A tryptophan flanked by lysines and leucines stands out at this site on a four helix bundle protein from Dialister. The binder is an 83-residue minibinder that meets it with two helices. All structures and binding effects here are computed estimates that experiments would have to confirm.

Target: MKSYKNMLVWQEARALKQDVYDLTYRFPKSELYAMTSQLRRAATSIGLNIAEGAGRGTVRDYIHFLYNARGSCYEVETALLYSVDLHYITEKDLVPILRKNAKVSWLINKLIDGLEQKMNSEDKMKITCDEIEIYDGNG

Starting binder: SSSRRRRERALFEEFKREALEFVDDADRRGDEGAREAQAEIDSGGGSSSSRLILEAYRIMRDAARAHRPLLLRHFARVDRELA

Here is the predicted structure of the unmutated complex.
């Protein structure tokens, strides 16, 4: 099924991962198995979790993987800031990729919020029906 | 200076354009995705996963549509500050 690949959140996550790979190519070789590896893993994890959540059959499972994707966005943000602190990249290099990460995070948050509202409405309806049956014990 | 003020205006206009394009893109992709997912379901191809994807597209479309006026109000405020 290809439908999740057309979602902007997935497309932006894919583009962000590519930006991270391109940027980290400039990192010192001494970081290959440290900062470079960690940053690339975090960026890749965003898209992987979005795809896995989309493949699940329940709202609850989908939300779980979206929270994981959001956590990876925070990892990317933090590691990018560290990369500026360490002088591997400049603030000029940082701004566009940090903006893209923020766009991905925004999309993930909106998706989580909407799915949670849907799940809570369904739970509220179910509880109300159960309460009516119990409470409506007419003799 | 007028040169610095002109550059600040240019950067703001670029940011405004980018933000609106992003939101409009999210709206368009959400709407198109929702229509395609609904058509697949209507043709008898629906599953719990298919309906979840439909809902995800609708959420993204609706969130983009709700966010756009908030962006416009924010941009109007910044426009006044830069004037």
């Amino acid at each position: 099924m290809k439908s999740y690949k057309n979602m902007l959140v997935w497309q932006e996550a894919r583009a962000l991962k590519q930006d991270v790979y391109d940027l980290t190519y400039r990192f010192p070789k001494s970081e290959l198995y440290a900062m470079t590896s960690q940053l690339r893993r975090a960026a890749t994890s965003i898209g992987l979790n979005i795809a896995e959540g989309a493949g699940r059959g329940t709202v609850r499972d989908y939300i779980h993987f979206l929270y994981n994707a959001r956590g990876s966005c925070y990892e990317v943000e933090t590691a990018l800031l560290y990369s500026v602190d360490l002088h591997y990249i400049t603030e000029k290099d940082l701004v566009p990729i940090l903006r893209k990460n923020a766009k991905v995070s925004w999309l993930i948050n909106k998706l989580i919020d909407g799915l949670e509202q849907k799940m809570n409405s369904e739970d509220k309806m179910k509880i109300t029906c159960d309460e009516i049956e119990i409470y409506d014990g007419n003799g | 200076s007028s040169s610095r003020r002109r550059r600040e205006r240019a950067l703001f206009e670029e940011f405004k354009r980018e933000a609106l394009e992003f939101v409009d893109d999210a709206d368009r992709r959400g709407d198109e995705g929702a229509r395609e997912a609904q058509a697949e379901i209507d043709s008898g191809g629906g599953s719990s996963s298919s309906r979840l994807i439909l809902e995800a597209y609708r959420i993204m479309r609706d969130a983009a549509r709700a966010h756009r006026p908030l962006l416009l109000r924010h941009f109007a405020r910044v426009d006044r500050e830069l004037a």

The binder's first helix brings F22 to target L8, K103, W106 and L107, and E18 to target R99. Its second helix runs from L52, near target Y62, to H67, beside target W106. Every replacement is in the binder, and each variant is built on and compared with the current lead, initially the starting design.

Problem: Is predicted binding to the target worse or better with D25->F and A63->L?

Solution: Far worse. In the starting design, D25 on the first helix grazes target L8, and A63 on the second rests against target K110. With both enlarged, the model cannot place the binder reliably, and neither replacement can be singled out from this variant.

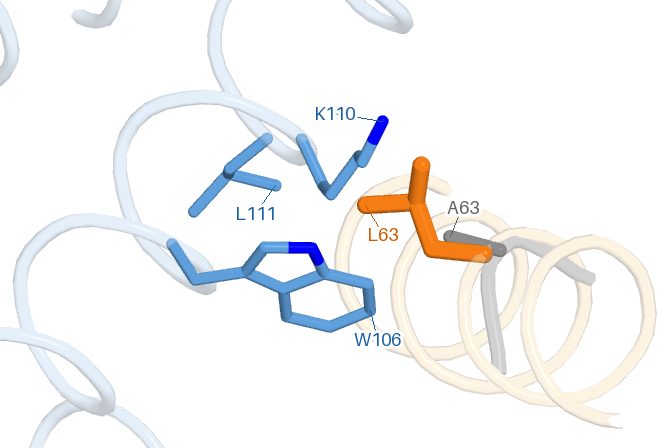
A63->L, overlaid on the earlier design's pose near target W106, K110 and L111, with the old side chain gray, the new one orange and target residues blue. Here and below, any dashes link polar atoms that lie close in one sampled model; some don't hold up in repeat predictions, and the text doesn't count them.

Problem: Are Q38->E and M60->A likely to make the binder stickier toward the target?

Solution: No, likely unchanged. Position 38 on the first helix makes no lasting contact either way. On the second, alanine gives up M60's hydrophobic contact with target L107 and L111, while binder I53 picks up target S3. The contacts do not explain why the loss is tolerated.

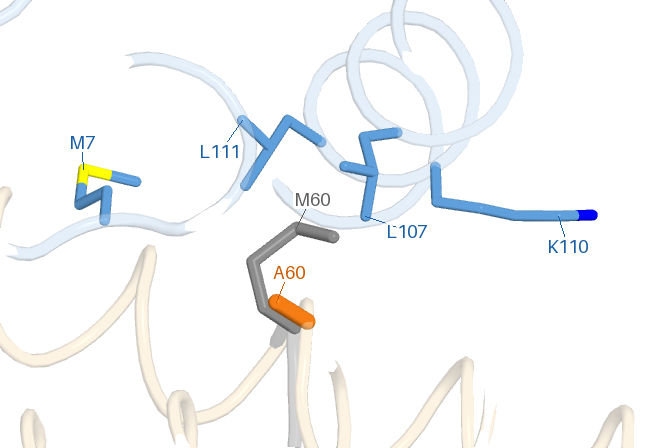
M60->A with target M7, L107, K110 and L111.

Problem: Do F15->I and A63->W weaken or strengthen the binder's modelled grip?

Solution: They weaken it. Position 15 on the first helix stays out of contact. W63 reaches target W106 as well as K110, and binder R29 and E32 gain hydrogen bonds to target N6, but the salt bridge from E18 to target R99 disappears. The bulky ring may shift the binder, though F15->I could also contribute.

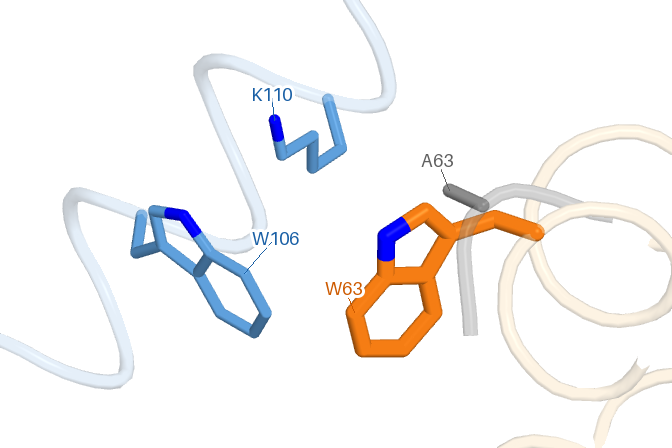
A63->W with target W106 and K110.

Problem: Is computed binding worse or better with E55->D?

Solution: Better, and this variant becomes the current lead. E55 on the second helix merely lies against target K118, whereas aspartate also forms a salt bridge with it. The charge is the same, so the shorter side chain probably positions its carboxylate better.

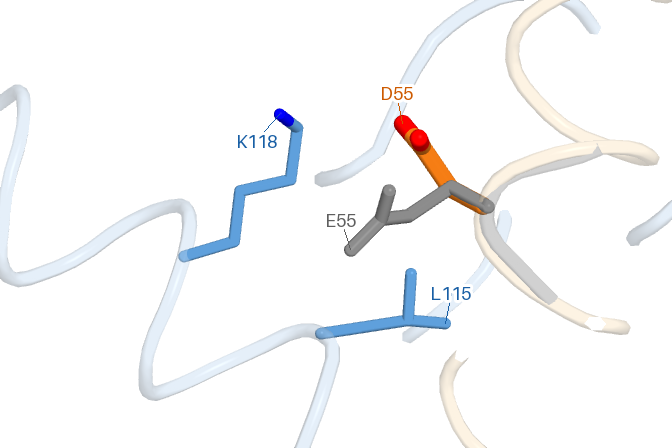
E55->D with target L115 and K118.

Problem: Is L52->F likely to make the binder stickier?

Solution: No, likely less sticky. L52 nestles among target G57, T58, V59 and Y62. Phenylalanine keeps the others but loses Y62, as does binder A56, although R29 gains a hydrogen bond to target Q11. The flat, rigid ring seems to fit this corner less well than leucine.

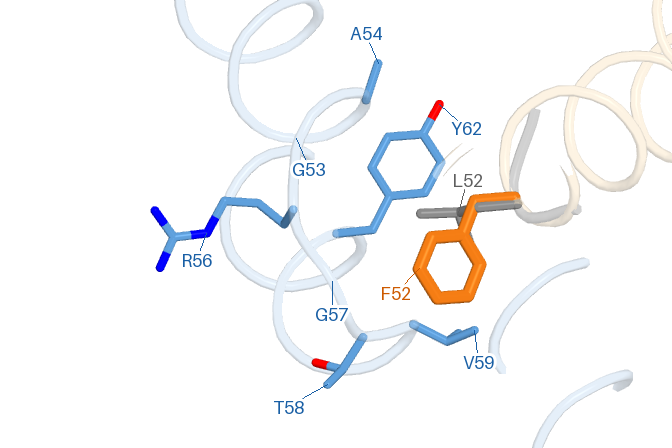
L52->F with target G57, T58, V59, Y62 and their neighbours.

Problem: What do Y57->F and H67->A do to the predicted grip?

Solution: They leave it essentially unchanged. Without its hydroxyl, position 57 on the second helix loses hydrogen bonds to the backbone of target S3 and M7, but its ring lies against S3, N6 and M7. A67 still touches target W106, and R29 gains a hydrogen bond to target Q11. Neither the hydroxyl nor the histidine ring appears essential.

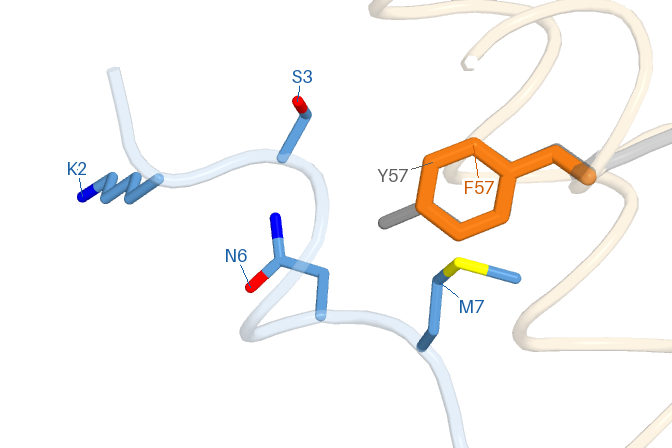
Y57->F with target K2, S3, N6 and M7.

Problem: Is modelled binding worse or better with D25->N?

Solution: Better, so N25 joins D55 in the current lead. Asparagine only brushes target L8, as aspartate does. Binder F22 and R29 leave L8, and R29 now hydrogen bonds to target Q11 and the backbone of N6. Removing a negative charge may free R29, a helical turn away, or simply suit the greasy surroundings of L8.

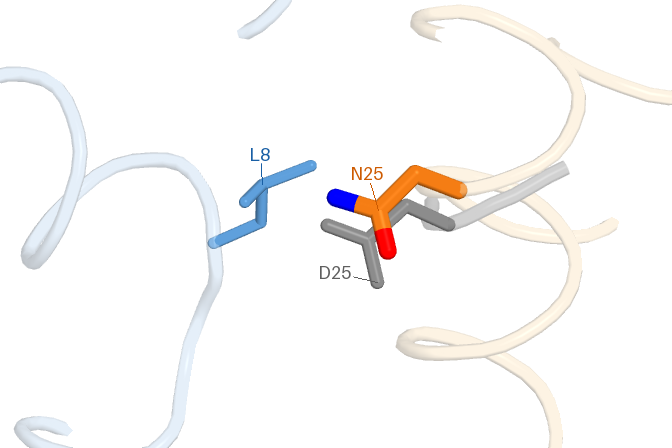
D25->N with target L8.

Problem: Is A63->L by itself likely to make the binder stickier?

Solution: No, likely far less sticky. Leucine adds target W106 to alanine's contact with K110. Binder F22 and R29 return to target L8, and R29 trades its backbone hydrogen bond at target N6 for another to that residue. Extra contact need not mean a better fit, and leucine may wedge the helix out of place.

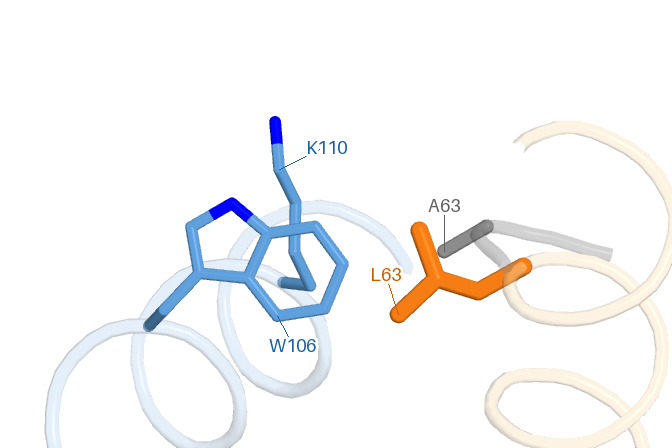
A63->L with target W106 and K110.

Problem: Does F22->Q weaken or strengthen the computed grip?

Solution: It weakens it greatly. F22 covers target K103, W106 and L107, and with glutamine the model finds no dependable binding arrangement. A flexible polar amide is presumably a poor substitute for a ring on this largely nonpolar patch.

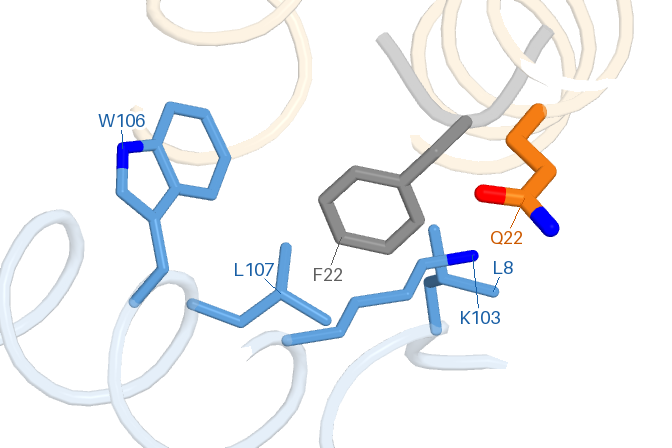
F22->Q with target L8, K103, W106 and L107.

Problem: Is predicted binding worse or better with F22->T and S49->K?

Solution: Far worse. Threonine keeps target K103 but falls short of W106 and L107. On the second helix, S49 skims target A54 and R56, whereas lysine meets target G55 and hydrogen bonds to its backbone. Given the glutamine result, losing the ring is the likelier cause, though this pair does not isolate it.

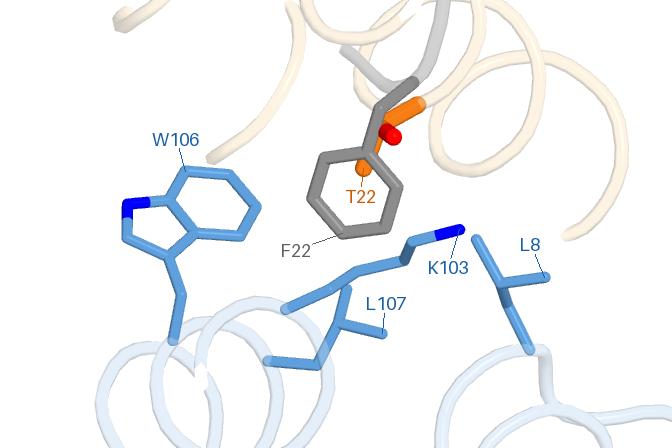
F22->T with target L8, K103, W106 and L107.

Problem: Are A26->V and I53->D likely to make the binder stickier?

Solution: Yes, likely stickier, and both enter the current lead. A26 on the first helix hardly reaches target L8 and L107, while valine sits against both and W106. On the second helix, position 53 exchanges contact with target A54 for a hydrogen bond to target S3. Binder M60 gains target K110, while A56 loses target Y62 and Y57 loses its bond to target M7. Filling a hydrophobic gap and pairing polar groups could each help, and the credit cannot be divided.

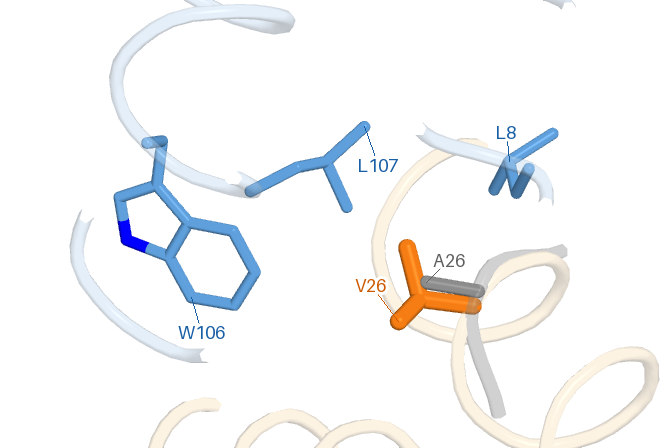
A26->V with target L8, W106 and L107.

Problem: Does N25->I weaken or strengthen the modelled grip?

Solution: Neither, so N25 stays. Isoleucine makes fuller contact with target L8 to no evident benefit. Since both neutral residues do about equally well, the earlier gain probably comes from shedding aspartate's charge.

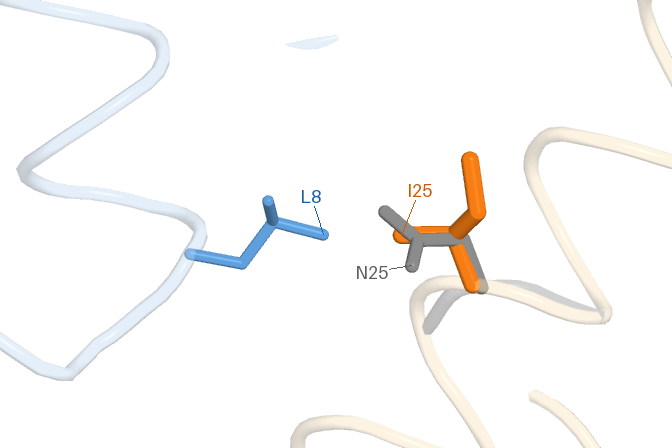
N25->I with target L8.

Problem: Is computed binding worse or better with F22->L?

Solution: Far worse. Leucine still meets target K103 and W106, but both it and binder V26 lose target L107. Hydrophobicity alone seems insufficient here, and the breadth of the aromatic ring probably matters.

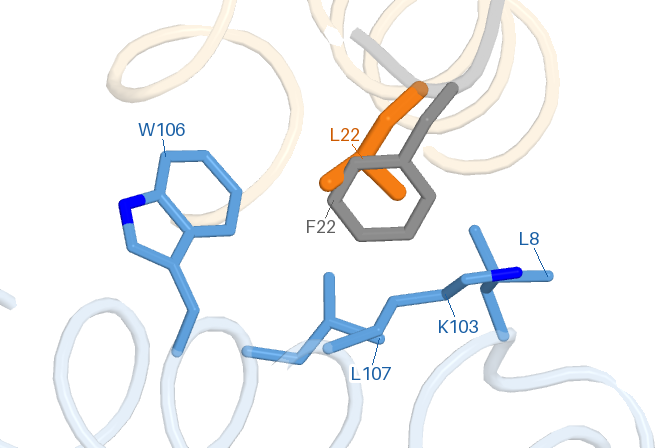
F22->L with target L8, K103, W106 and L107.

Problem: Is F22->D likely to make the binder stickier?

Solution: No, likely far less sticky. Aspartate forms a salt bridge with target K103 but abandons W106 and L107. An exposed charge pair apparently cannot repay the loss of nonpolar contact.

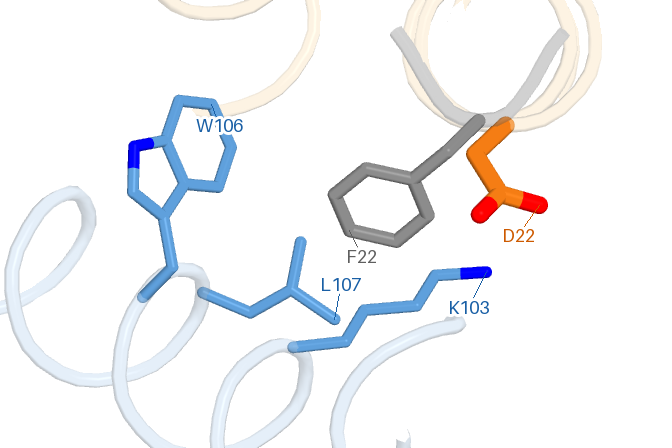
F22->D with target K103, W106 and L107.

Problem: Do R29->K and D53->S weaken or strengthen the predicted grip?

Solution: Neither; it is about the same. Lysine drops R29's hydrogen bonds to target N6 and Q11 and only grazes L8 and Q11. Serine preserves the hydrogen bond from position 53 to target S3. This suggests that the arginine's bonds are dispensable and that position 53 need not be charged.

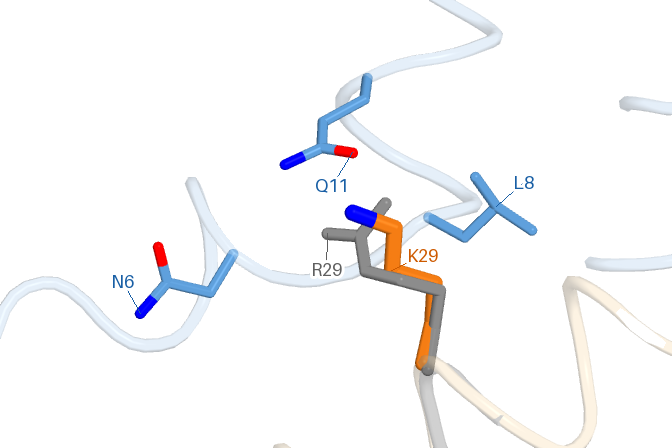
R29->K with target N6, L8 and Q11.

Problem: Is modelled binding worse or better with V26->W and D53->Q?

Solution: Far worse. Tryptophan keeps valine's partners and adds target K110, while glutamine leaves target S3 for A54 and a hydrogen bond to Y62. Despite some new contacts elsewhere, E18 loses its salt bridge to target R99 and L52 loses target G57. Changes so far apart suggest that the binder shifts, and either larger side chain could be responsible.

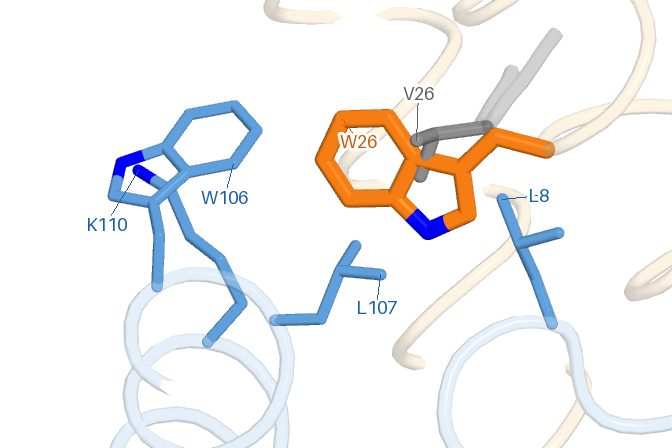
V26->W with target L8, W106, L107 and K110.

Problem: With V26 and D53 now present, is A63->L likely to make the binder stickier?

Solution: No, likely far less sticky again. Leucine spans target W106 and K110, but binder E18, V26 and I59 lose target R99, L107 and L111 respectively. New contacts around target S3, N6 and L8 do not appear to compensate. Crowding is plausible, although size cannot be the whole story, since the variant with W63 suffers less.

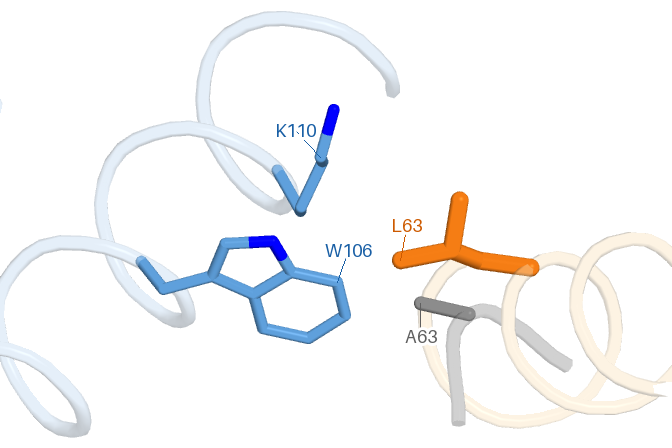
A63->L with target W106 and K110.

Problem: Does A56->I weaken or strengthen the computed grip?

Solution: Neither. Isoleucine on the second helix extends alanine's contact with target M7 to Y62 and L111. However, binder L52 loses target G57 and V59, and Y57 loses its hydrogen bond to target S3. The gains and losses may cancel.

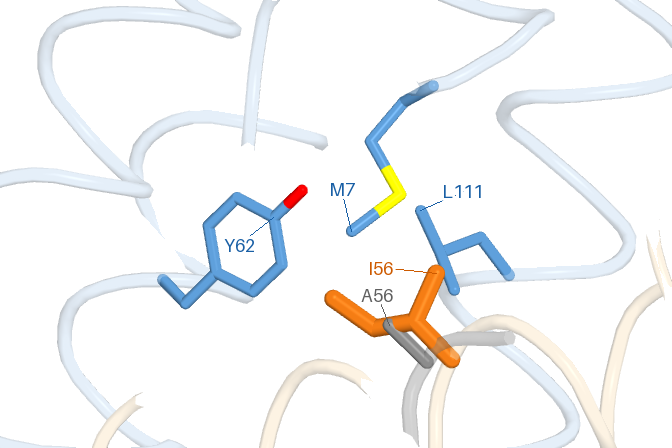
A56->I with target M7, Y62 and L111.

Problem: Is predicted binding worse or better with H67->K?

Solution: Neither; essentially unchanged. Lysine lies against target W106 as histidine does, while binder M60 loses target K110. Together with the earlier alanine variant, this suggests a permissive edge position.

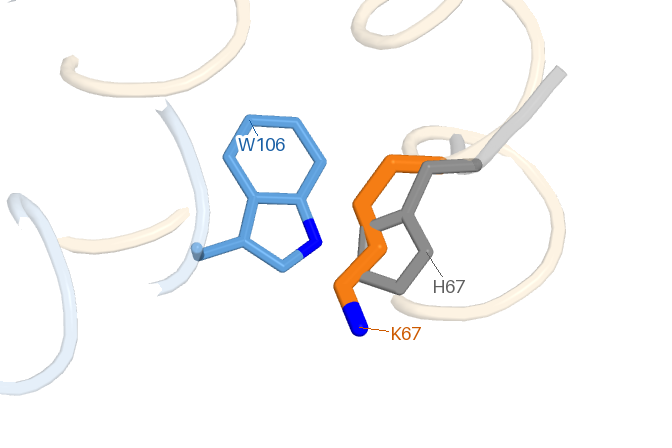
H67->K with target W106.

The best design overall carries D25->N, A26->V, I53->D and E55->D. It is predicted to bind far better than the starting design, and its interface is modelled with confidence.

Final binder: SSSRRRRERALFEEFKREALEFVDNVDRRGDEGAREAQAEIDSGGGSSSSRLDLDAYRIMRDAARAHRPLLLRHFARVDRELA

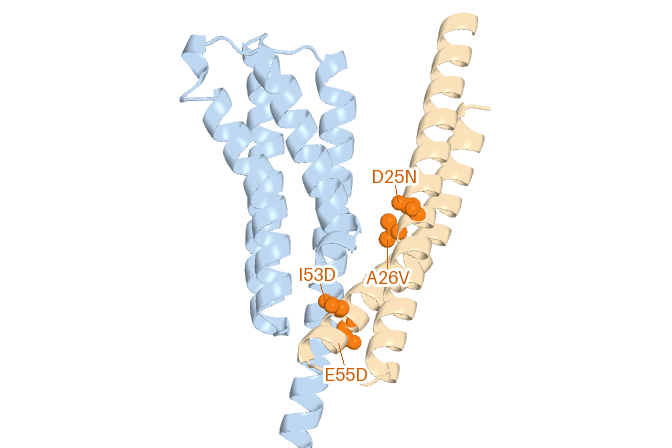
The final complex, with the target pale blue, the binder pale orange and side chains that differ from the start as orange spheres.

The predictions favor a binder that covers target K103, W106 and L107 with phenylalanine at position 22, supported by a modest hydrophobic residue such as valine at 26. On the second helix they favor leucine at 52 by target Y62, aspartate at 55 for target K118, and alanine at 63 against target K110. A short hydrogen-bonding side chain at 53 appears to suit target S3, although positions 26 and 53 are only changed in pairs of replacements. Position 25 does better with a neutral residue than with aspartate.

The best model also keeps E18 paired with target R99 and I59 against target L111, G114 and L115, though neither is varied. Positions 29, 56, 57, 60 and 67 tolerate the replacements tried. The predictions argue against trading away the ring at 22, putting phenylalanine at 52, or adding bulk at 63 or jointly at 26 and 53, even when the replacement makes new contacts.